Q: How does a nanobody grip a mostly helical surface where oily side chains lie among charged ones? The target is a post-transcriptional regulator from Bacillales, or possibly one domain of it.

Target: MSEKELMRCIEDLCNIKAEEFRMYGYENVTGEQIWACVSENYRRGWPRLNRLVNDIMSLKANRFMNWLMLSVYKD

Starting nanobody: EVQLVESGGGVVQPGGSLRLSCAASGSDLFFMDSAWYRQAPGKQRELVALIKSSGSTESADSVKGRFTISRVNAKDTVYLQMNSLRPEDTALYYCYMWQLGRGGEVEYWGQGTLVTVSS

A model of the two together, with the target as the first chain:
């Protein structure tokens, strides 16, 4: 899988996850926010694809919302 | 390969406005944090404003209320709206972008666009 194909896959998964959170009533969730949350600790580059997929799909709404609140107040 | 091209710089009177643009080719802003830096002659480069891939923004205290960073992902373009310009805003303004890629962190700089604020 090329890096470009992998990036598209990641973007699609993040958008799907954002829609899942919106369906639960968490307004204004975007795929970009999902990616920023999931990738926060990937400083040494992306992990293997199975880890990436798992990290995106298993992300819990309360963890995401806590991260989002902290990000808004981290000026 | 990502290339950043700034535009919109020029000469303006104090109190005037300018809008800087940074067109990113070969990139997807979905994954990128973006920023504007500036450097006046003889000074260190300083952060002006940033917009994270999440959409959240920060600005230097010296420009808060006057400068606004924004982006349009569909155009792969980041903007800096500069209002109420002052002579001390005179500098070379650089577009900066950062992303985490497969092999680690990657950063990109534009060539800079000159802003001169004078009577």
């Amino acid at each position: 899988m090329s890096e470009k194909e992998l990036m598209r896959c990641i973007e699609d998964l993040c958008n799907i996850k954002a829609e899942e959170f919106r369906m639960y009533g968490y307004e204004n969730v975007t795929g970009e926010q999902i990616w920023a949350c999931v990738s926060e600790n990937y400083r040494r580059g992306w992990p293997r694809l199975n880890r990436l997929v798992n990290d995106i799909m298993s992300l819990k709404a309360n963890r995401f919302m806590n991260w989002l609140m902290l990000s808004v107040y981290k000026d | 390969e990502v290339q950043l091209v700034e535009s919109g710089g020029g000469v303006v009177q104090p109190g005037g406005s300018l809008r800087l643009s940074c067109a990113a080719s070969g990139s997807d802003l979905f994954f990128m944090d973006s920023a504007w830096y500036r450097q006046a002659p003889g000074k260190q480069r300083e952060l002006v404003a940033l917009i994270k891939s999440s959409g959240s923004t920060e600005s230097a205290d010296s420009v808060k209320g006057r400068f606004t960073i924004s982006r349009v992902n569909a155009k792969d373009t980041v903007y800096l709206q500069m209002n109420s310009l002052r002579p001390e805003d005179t500098a070379l303004y650089y577009c900066y972008m950062w992303q985490l890629g497969r092999g680690g962190e990657v950063e990109y700089w534009g060539q800079g666009t000159l802003v001169t604020v004078s009577s």

A: It has to cover nonpolar patches while accommodating the charges beside them. All structures and binding effects here are computed, not measured. Numbering runs sequentially along each chain, without an antibody scheme.

Q: What does isoleucine in place of the nanobody's Phe30 do?

A: Computed binding goes down sharply. In CDR1, Phe30 lies against target Glu11, Cys14, Gly31, Glu32 and Trp35. With isoleucine, the nanobody cannot be placed reliably, suggesting that a branched chain poorly replaces the flat ring.

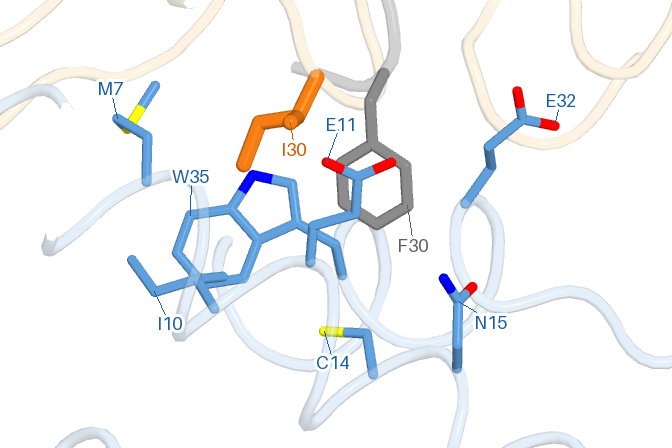
Isoleucine in place of Phe30 near target Cys14 and Trp35, with the old side chain gray, the new orange and target residues blue. Throughout, dashed lines are the polar contacts of just the one model drawn; the text counts only contacts that most of the models share.

Q: And valine in place of Ser53, in CDR2?

A: That is a predicted gain, and it becomes the working design. Serine only grazes target Glu32 and Ala36, while valine settles against both. Better nonpolar contact probably outweighs losing binder Ser54's contact with target Gln33 and binder Arg102's backbone hydrogen bond to target Trp46.

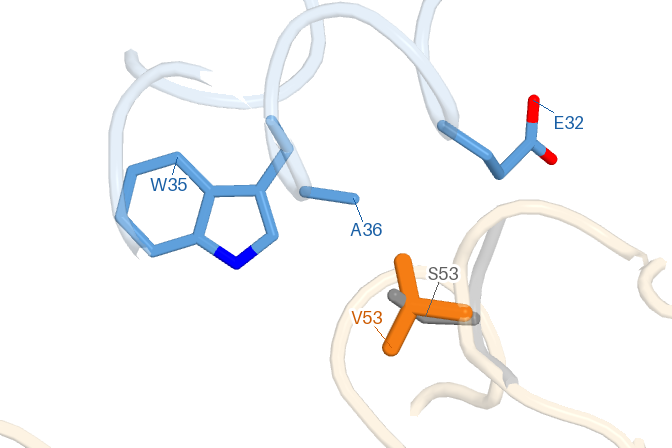
Valine in place of Ser53, beside target Glu32, Trp35 and Ala36.

Q: Isoleucine in place of Val53?

A: Computed binding is essentially unchanged, so valine stays. Isoleucine keeps the same neighbors and also reaches target Trp35, with no evident benefit from the extra carbon.

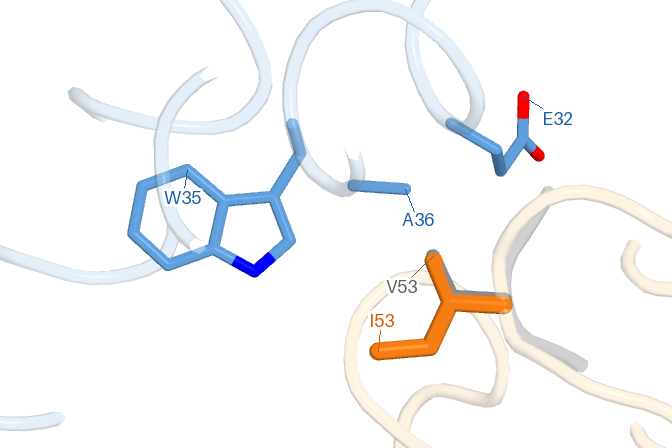
Isoleucine in place of Val53, beside target Glu32, Trp35 and Ala36.

Q: What about histidine in place of Phe30, asparagine in place of Val53 and aspartate in place of Ser54?

A: This design underperforms badly in silico. No dependable binding arrangement emerges. Two nonpolar contacts turn polar and an acid is added where Ser54 sat near target Glu32, but the effects cannot be separated.

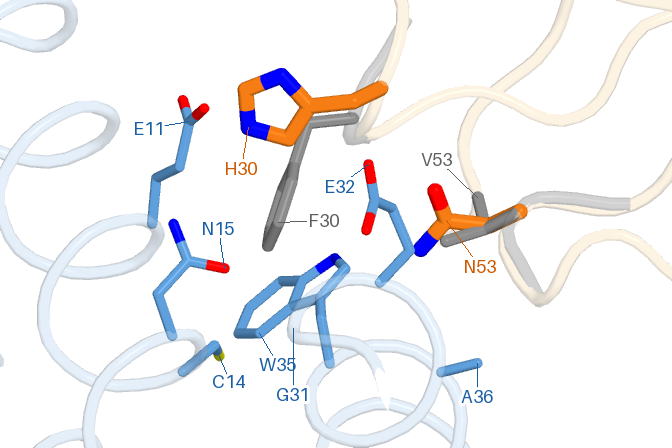
Histidine in place of Phe30 and asparagine in place of Val53, overlaid on the earlier pose near target Cys14, Glu32 and Ala36.

Q: In CDR3, how does proline in place of Arg102 fare?

A: The predicted effect is positive, and proline joins the working design. Arginine hydrogen-bonds to the backbone of target Met1 and touches Leu6; proline rests against target Glu3 and Trp46. Its ring may steady the loop. Binder Trp98 also gains contact with target Arg43, while binder Leu100 loses its backbone hydrogen bond to Trp46.

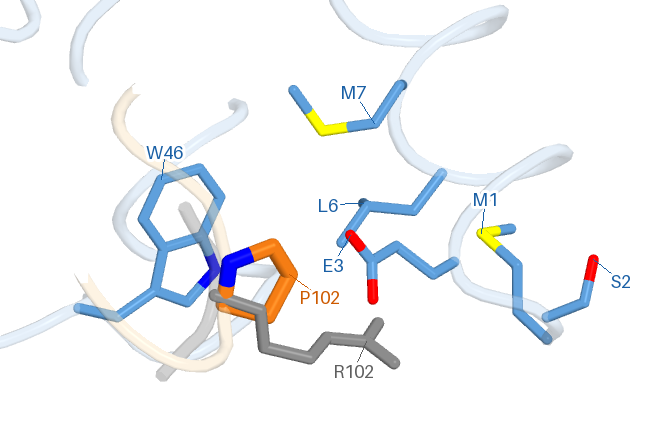
Proline in place of Arg102, near target Met1, Glu3, Leu6 and Trp46.

Q: Tyrosine in place of Asp28, phenylalanine in place of Lys52 and isoleucine in place of Ser54?

A: A large predicted loss follows. Tyr28 removes a negative charge near target Glu11 and touches Lys4 and Met7, and Ile54 meets target Gln33. However, Phe52 gives up lysine's salt bridge to target Asp75 and finds no lasting partner. That may contribute, though no design isolates it.

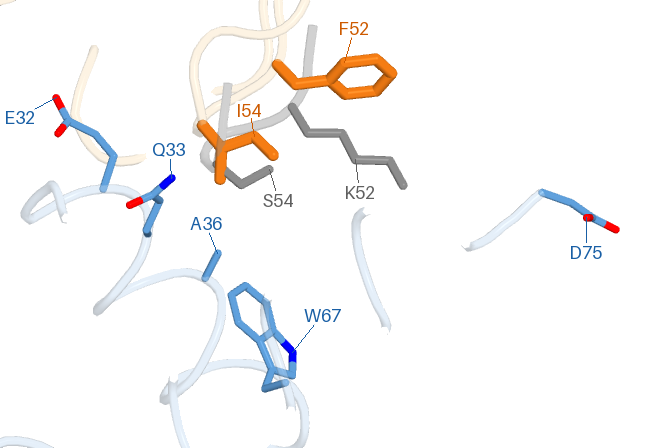
Isoleucine in place of Ser54 and phenylalanine in place of Lys52, near target Gln33 and Asp75.

Q: Threonine in place of Val53?

A: Computed binding goes down. Valine leans on target Glu32, whereas threonine only skims it, Gln33 and Ala36, although binder Ser54 gains a backbone hydrogen bond to Gln33. The shapes are similar, so exchanging a methyl for a hydroxyl probably explains the loss.

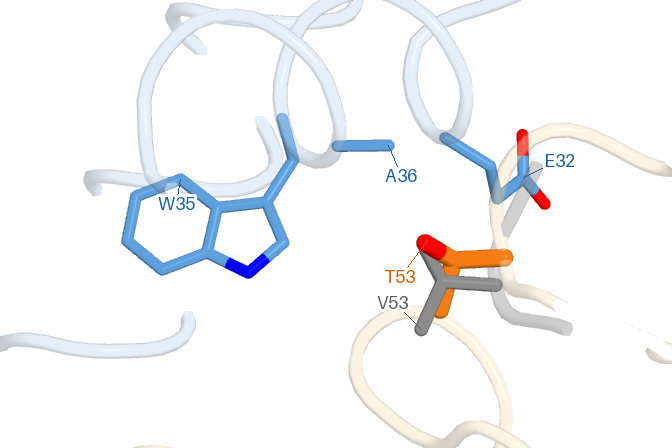
Threonine in place of Val53, beside target Glu32, Trp35 and Ala36.

Q: Serine in place of Asp28, arginine in place of Gly101 and threonine in place of Glu105?

A: The combination outperforms in silico, and all three enter the working design. Ser28 removes the like charge near target Glu11. Where glycine merely brushed target Trp46, Arg101 lies along Glu3 and Met7 and forms a salt bridge with Glu3. Thr105 forfeits a salt bridge to target Arg43, which binder Trp98 also leaves. A better match to the acidic first helix is plausible, but individual contributions are unknown.

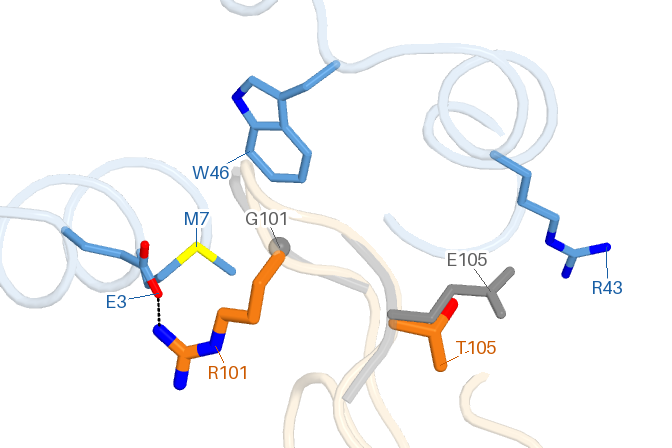
Arginine in place of Gly101 and threonine in place of Glu105, near target Glu3, Met7 and Arg43.

Q: What happens with arginine back in place of Pro102?

A: The predicted effect is negative. Arginine keeps the contacts with target Glu3 and Trp46 and adds hydrogen bonds involving Met1 and Glu3. Binder residues 100 and 101 make backbone hydrogen bonds to Trp46, but Leu100 leaves target Arg43. Proline's hold on the loop shape may matter more than these bonds.

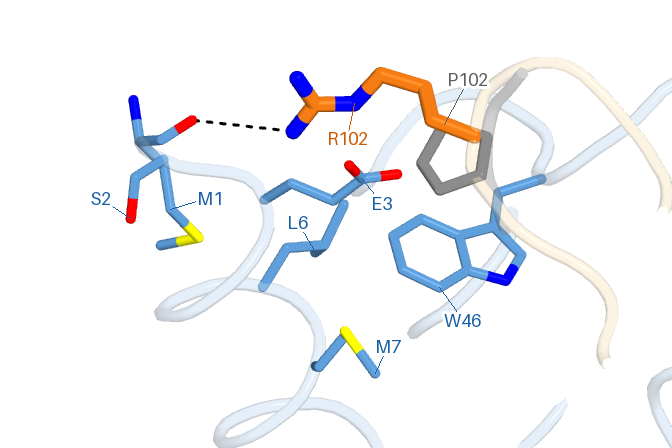
Arginine in place of Pro102, near target Met1, Glu3 and Trp46.

Q: Asparagine in place of Phe31, in CDR1?

A: Computed binding falls steeply. The ring covers target Met7, Ile10, Glu11 and Trp35, while asparagine hardly reaches Met7 and Trp35. A small amide probably leaves this oily patch exposed, and a new hydrogen bond from binder Ser56 to target Asp75 does not compensate.

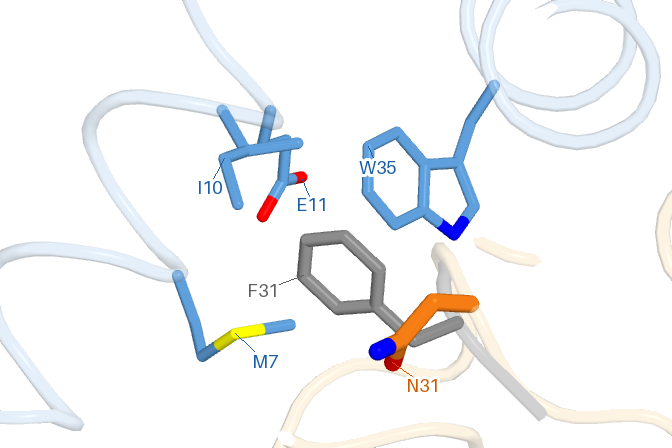
Asparagine in place of Phe31, near target Met7, Ile10 and Trp35.

Q: Tryptophan in place of Phe30?

A: The predicted loss is large. Tryptophan touches the same target residues as phenylalanine, though binder Val53 loses target Ala36. The contacts explain little; perhaps the bigger ring disturbs a close fit.

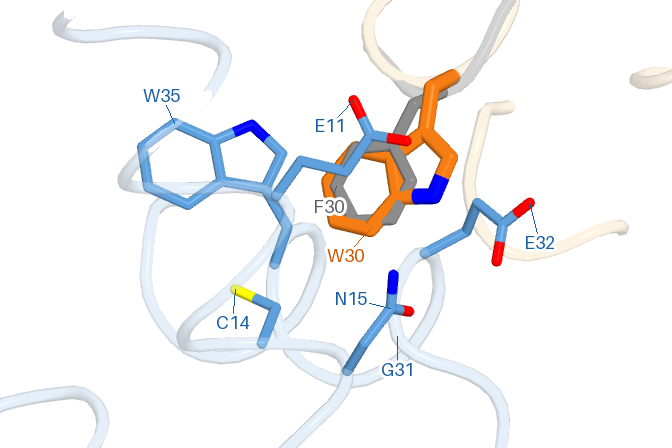
Tryptophan in place of Phe30, near target Cys14, Gly31 and Trp35.

Q: Glycine in place of Ser56, glutamate in place of Gly103 and alanine in place of Val106?

A: Together they underperform in silico. Position 56 trades a glancing contact with target Ser71 for one with Val72, and the other two stay off the target. Binder Arg101 loses target Met7, hinting at an indirect effect on CDR3, but the cause is unclear.

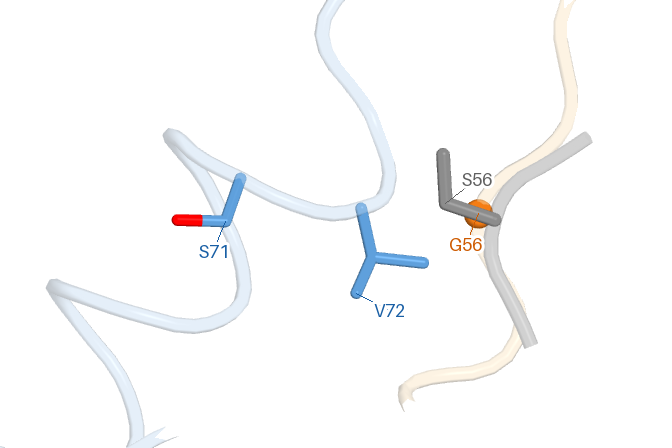
Glycine in place of Ser56, near target Ser71 and Val72.

Q: Asparagine in place of Ser28, tyrosine in place of Ser54 and arginine in place of Glu58?

A: Computed binding drops. Asn28 hydrogen-bonds to target Glu11. Tyr54 replaces a backbone hydrogen bond to target Gln33 with contacts to Gln33, Ala36 and Trp67 and a hydrogen bond to Asp75. Arg58 removes a like charge near Asp75 but finds no partner. The cost may lie elsewhere: binder Lys52 approaches target Arg43, another positive charge, and binder Val53 and Arg101 lose target Ala36 and Met7, respectively.

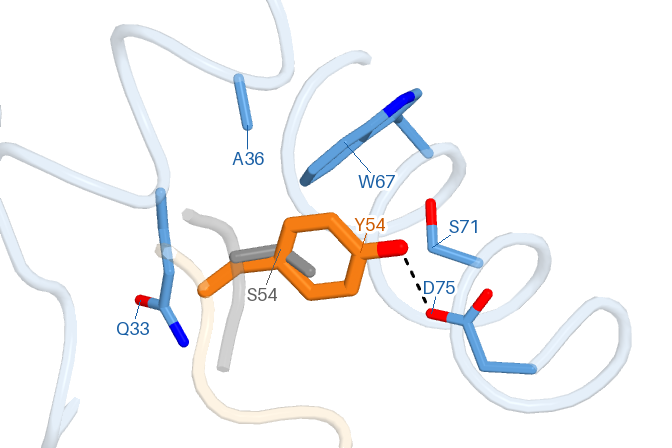
Tyrosine in place of Ser54, near target Gln33, Trp67 and Asp75.

Q: Glycine in place of both Ser28 and Arg101, with tyrosine in place of Pro102?

A: They bring a predicted loss. Gly28 drops a faint contact with target Glu11, and Tyr102 keeps proline's neighbors. Gly101 exchanges the Glu3 salt bridge and Met7 contact for a backbone hydrogen bond to target Trp46, while binder Leu100 again leaves target Arg43. Losing either arginine's reach or proline's stiffness could be responsible.

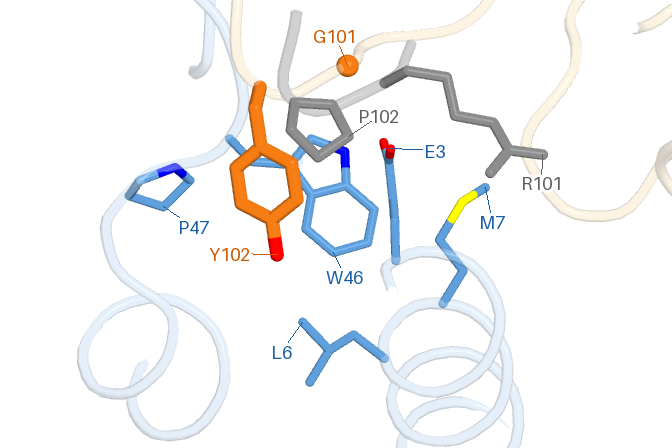
Tyrosine in place of Pro102 and glycine in place of Arg101, near target Glu3, Met7 and Trp46.

Q: Tryptophan in place of Leu100, in CDR3?

A: The predicted effect is strongly negative. Leucine nestles against target Tyr42, Arg43 and Trp46; tryptophan retains only Trp46. Binder Arg101 loses its Glu3 salt bridge and Met7 contact, and binder Val53 loses Ala36, suggesting that the bulk unseats the interface.

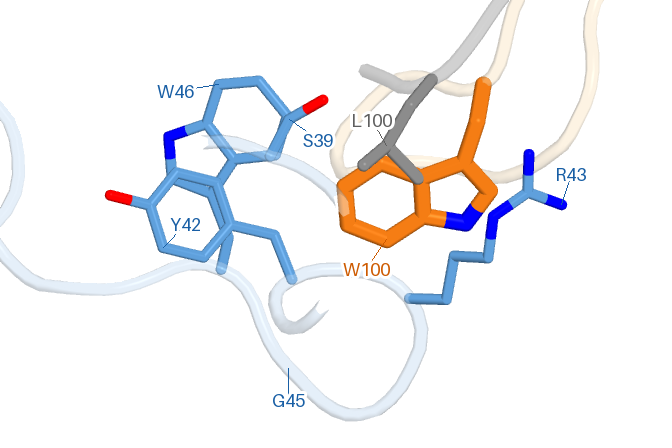
Tryptophan in place of Leu100, near target Tyr42, Arg43 and Trp46.

Q: Isoleucine in place of Phe31, glutamine in place of Ser54 and lysine in place of Arg101?

A: In silico, this underperforms by a wide margin. The nanobody shifts: Ile31 loses steady contact, binder Phe30 leaves target Gly31 and Glu32, and Gln54 moves from target Gln33 to Leu68 and Ser71. Lys101 preserves the Glu3 salt bridge and Met7 contact. Given the asparagine result, losing Phe31 is a likely contributor.

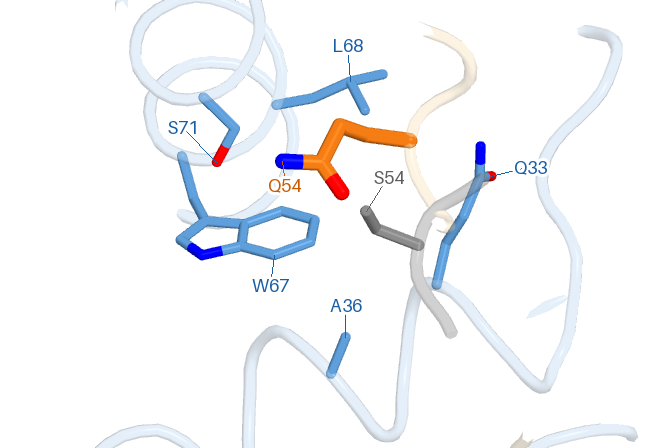
Glutamine in place of Ser54, near target Gln33, Leu68 and Ser71.

Q: Valine in place of Leu100?

A: Computed binding goes down markedly. Valine still meets target Tyr42 and Arg43 but misses Trp46. Considered alongside tryptophan, this suggests that leucine has the size and shape to span the site.

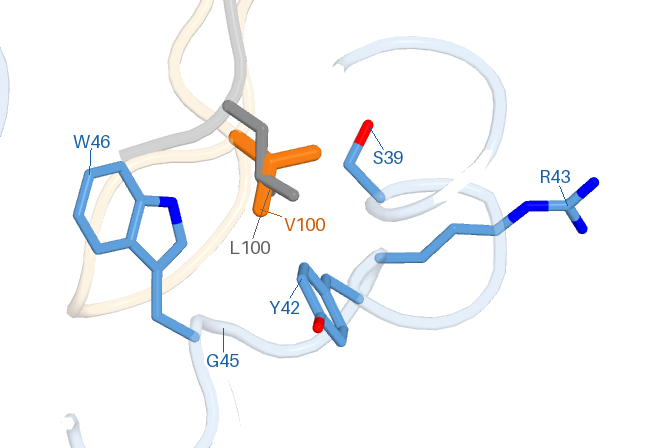
Valine in place of Leu100, near target Tyr42, Arg43 and Trp46.

Q: Which design comes out best?

A: The one carrying Ser28, Val53, Arg101, Pro102 and Thr105. It shows a large predicted gain over the start, with a confidently modelled interface.

Final nanobody: EVQLVESGGGVVQPGGSLRLSCAASGSSLFFMDSAWYRQAPGKQRELVALIKVSGSTESADSVKGRFTISRVNAKDTVYLQMNSLRPEDTALYYCYMWQLRPGGTVEYWGQGTLVTVSS

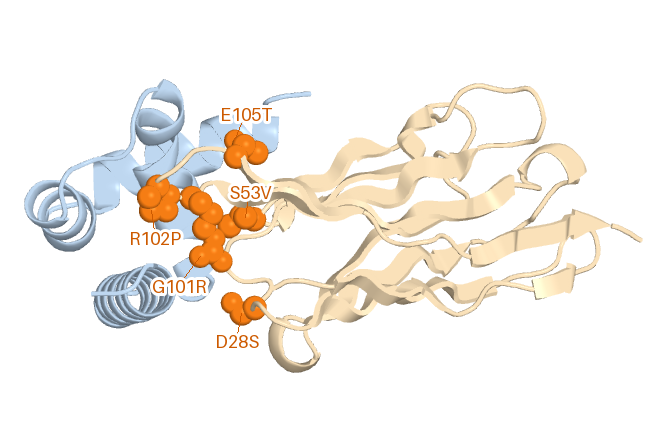
The final complex, with the target pale blue, the binder pale orange and side chains that differ from the start as orange spheres.

Q: What does this target want from a binder?

A: The predictions favor closely fitted nonpolar side chains: Phe30 against target Cys14 and Trp35, Phe31 over target Met7, Ile10 and Trp35, and Leu100 spanning target Tyr42, Arg43 and Trp46. They also favor valine or isoleucine at binder position 53, against target Glu32 and Ala36, and proline at 102, beside target Glu3 and Trp46. A positive side chain at 101 near target Glu3 and a neutral one at 28 near target Glu11 look suitable, though that evidence comes from combined substitutions.

They argue against resizing the side chains at 30, 31 or 100, putting polar groups at 53, and trading well-fitted nonpolar contact for extra hydrogen bonds.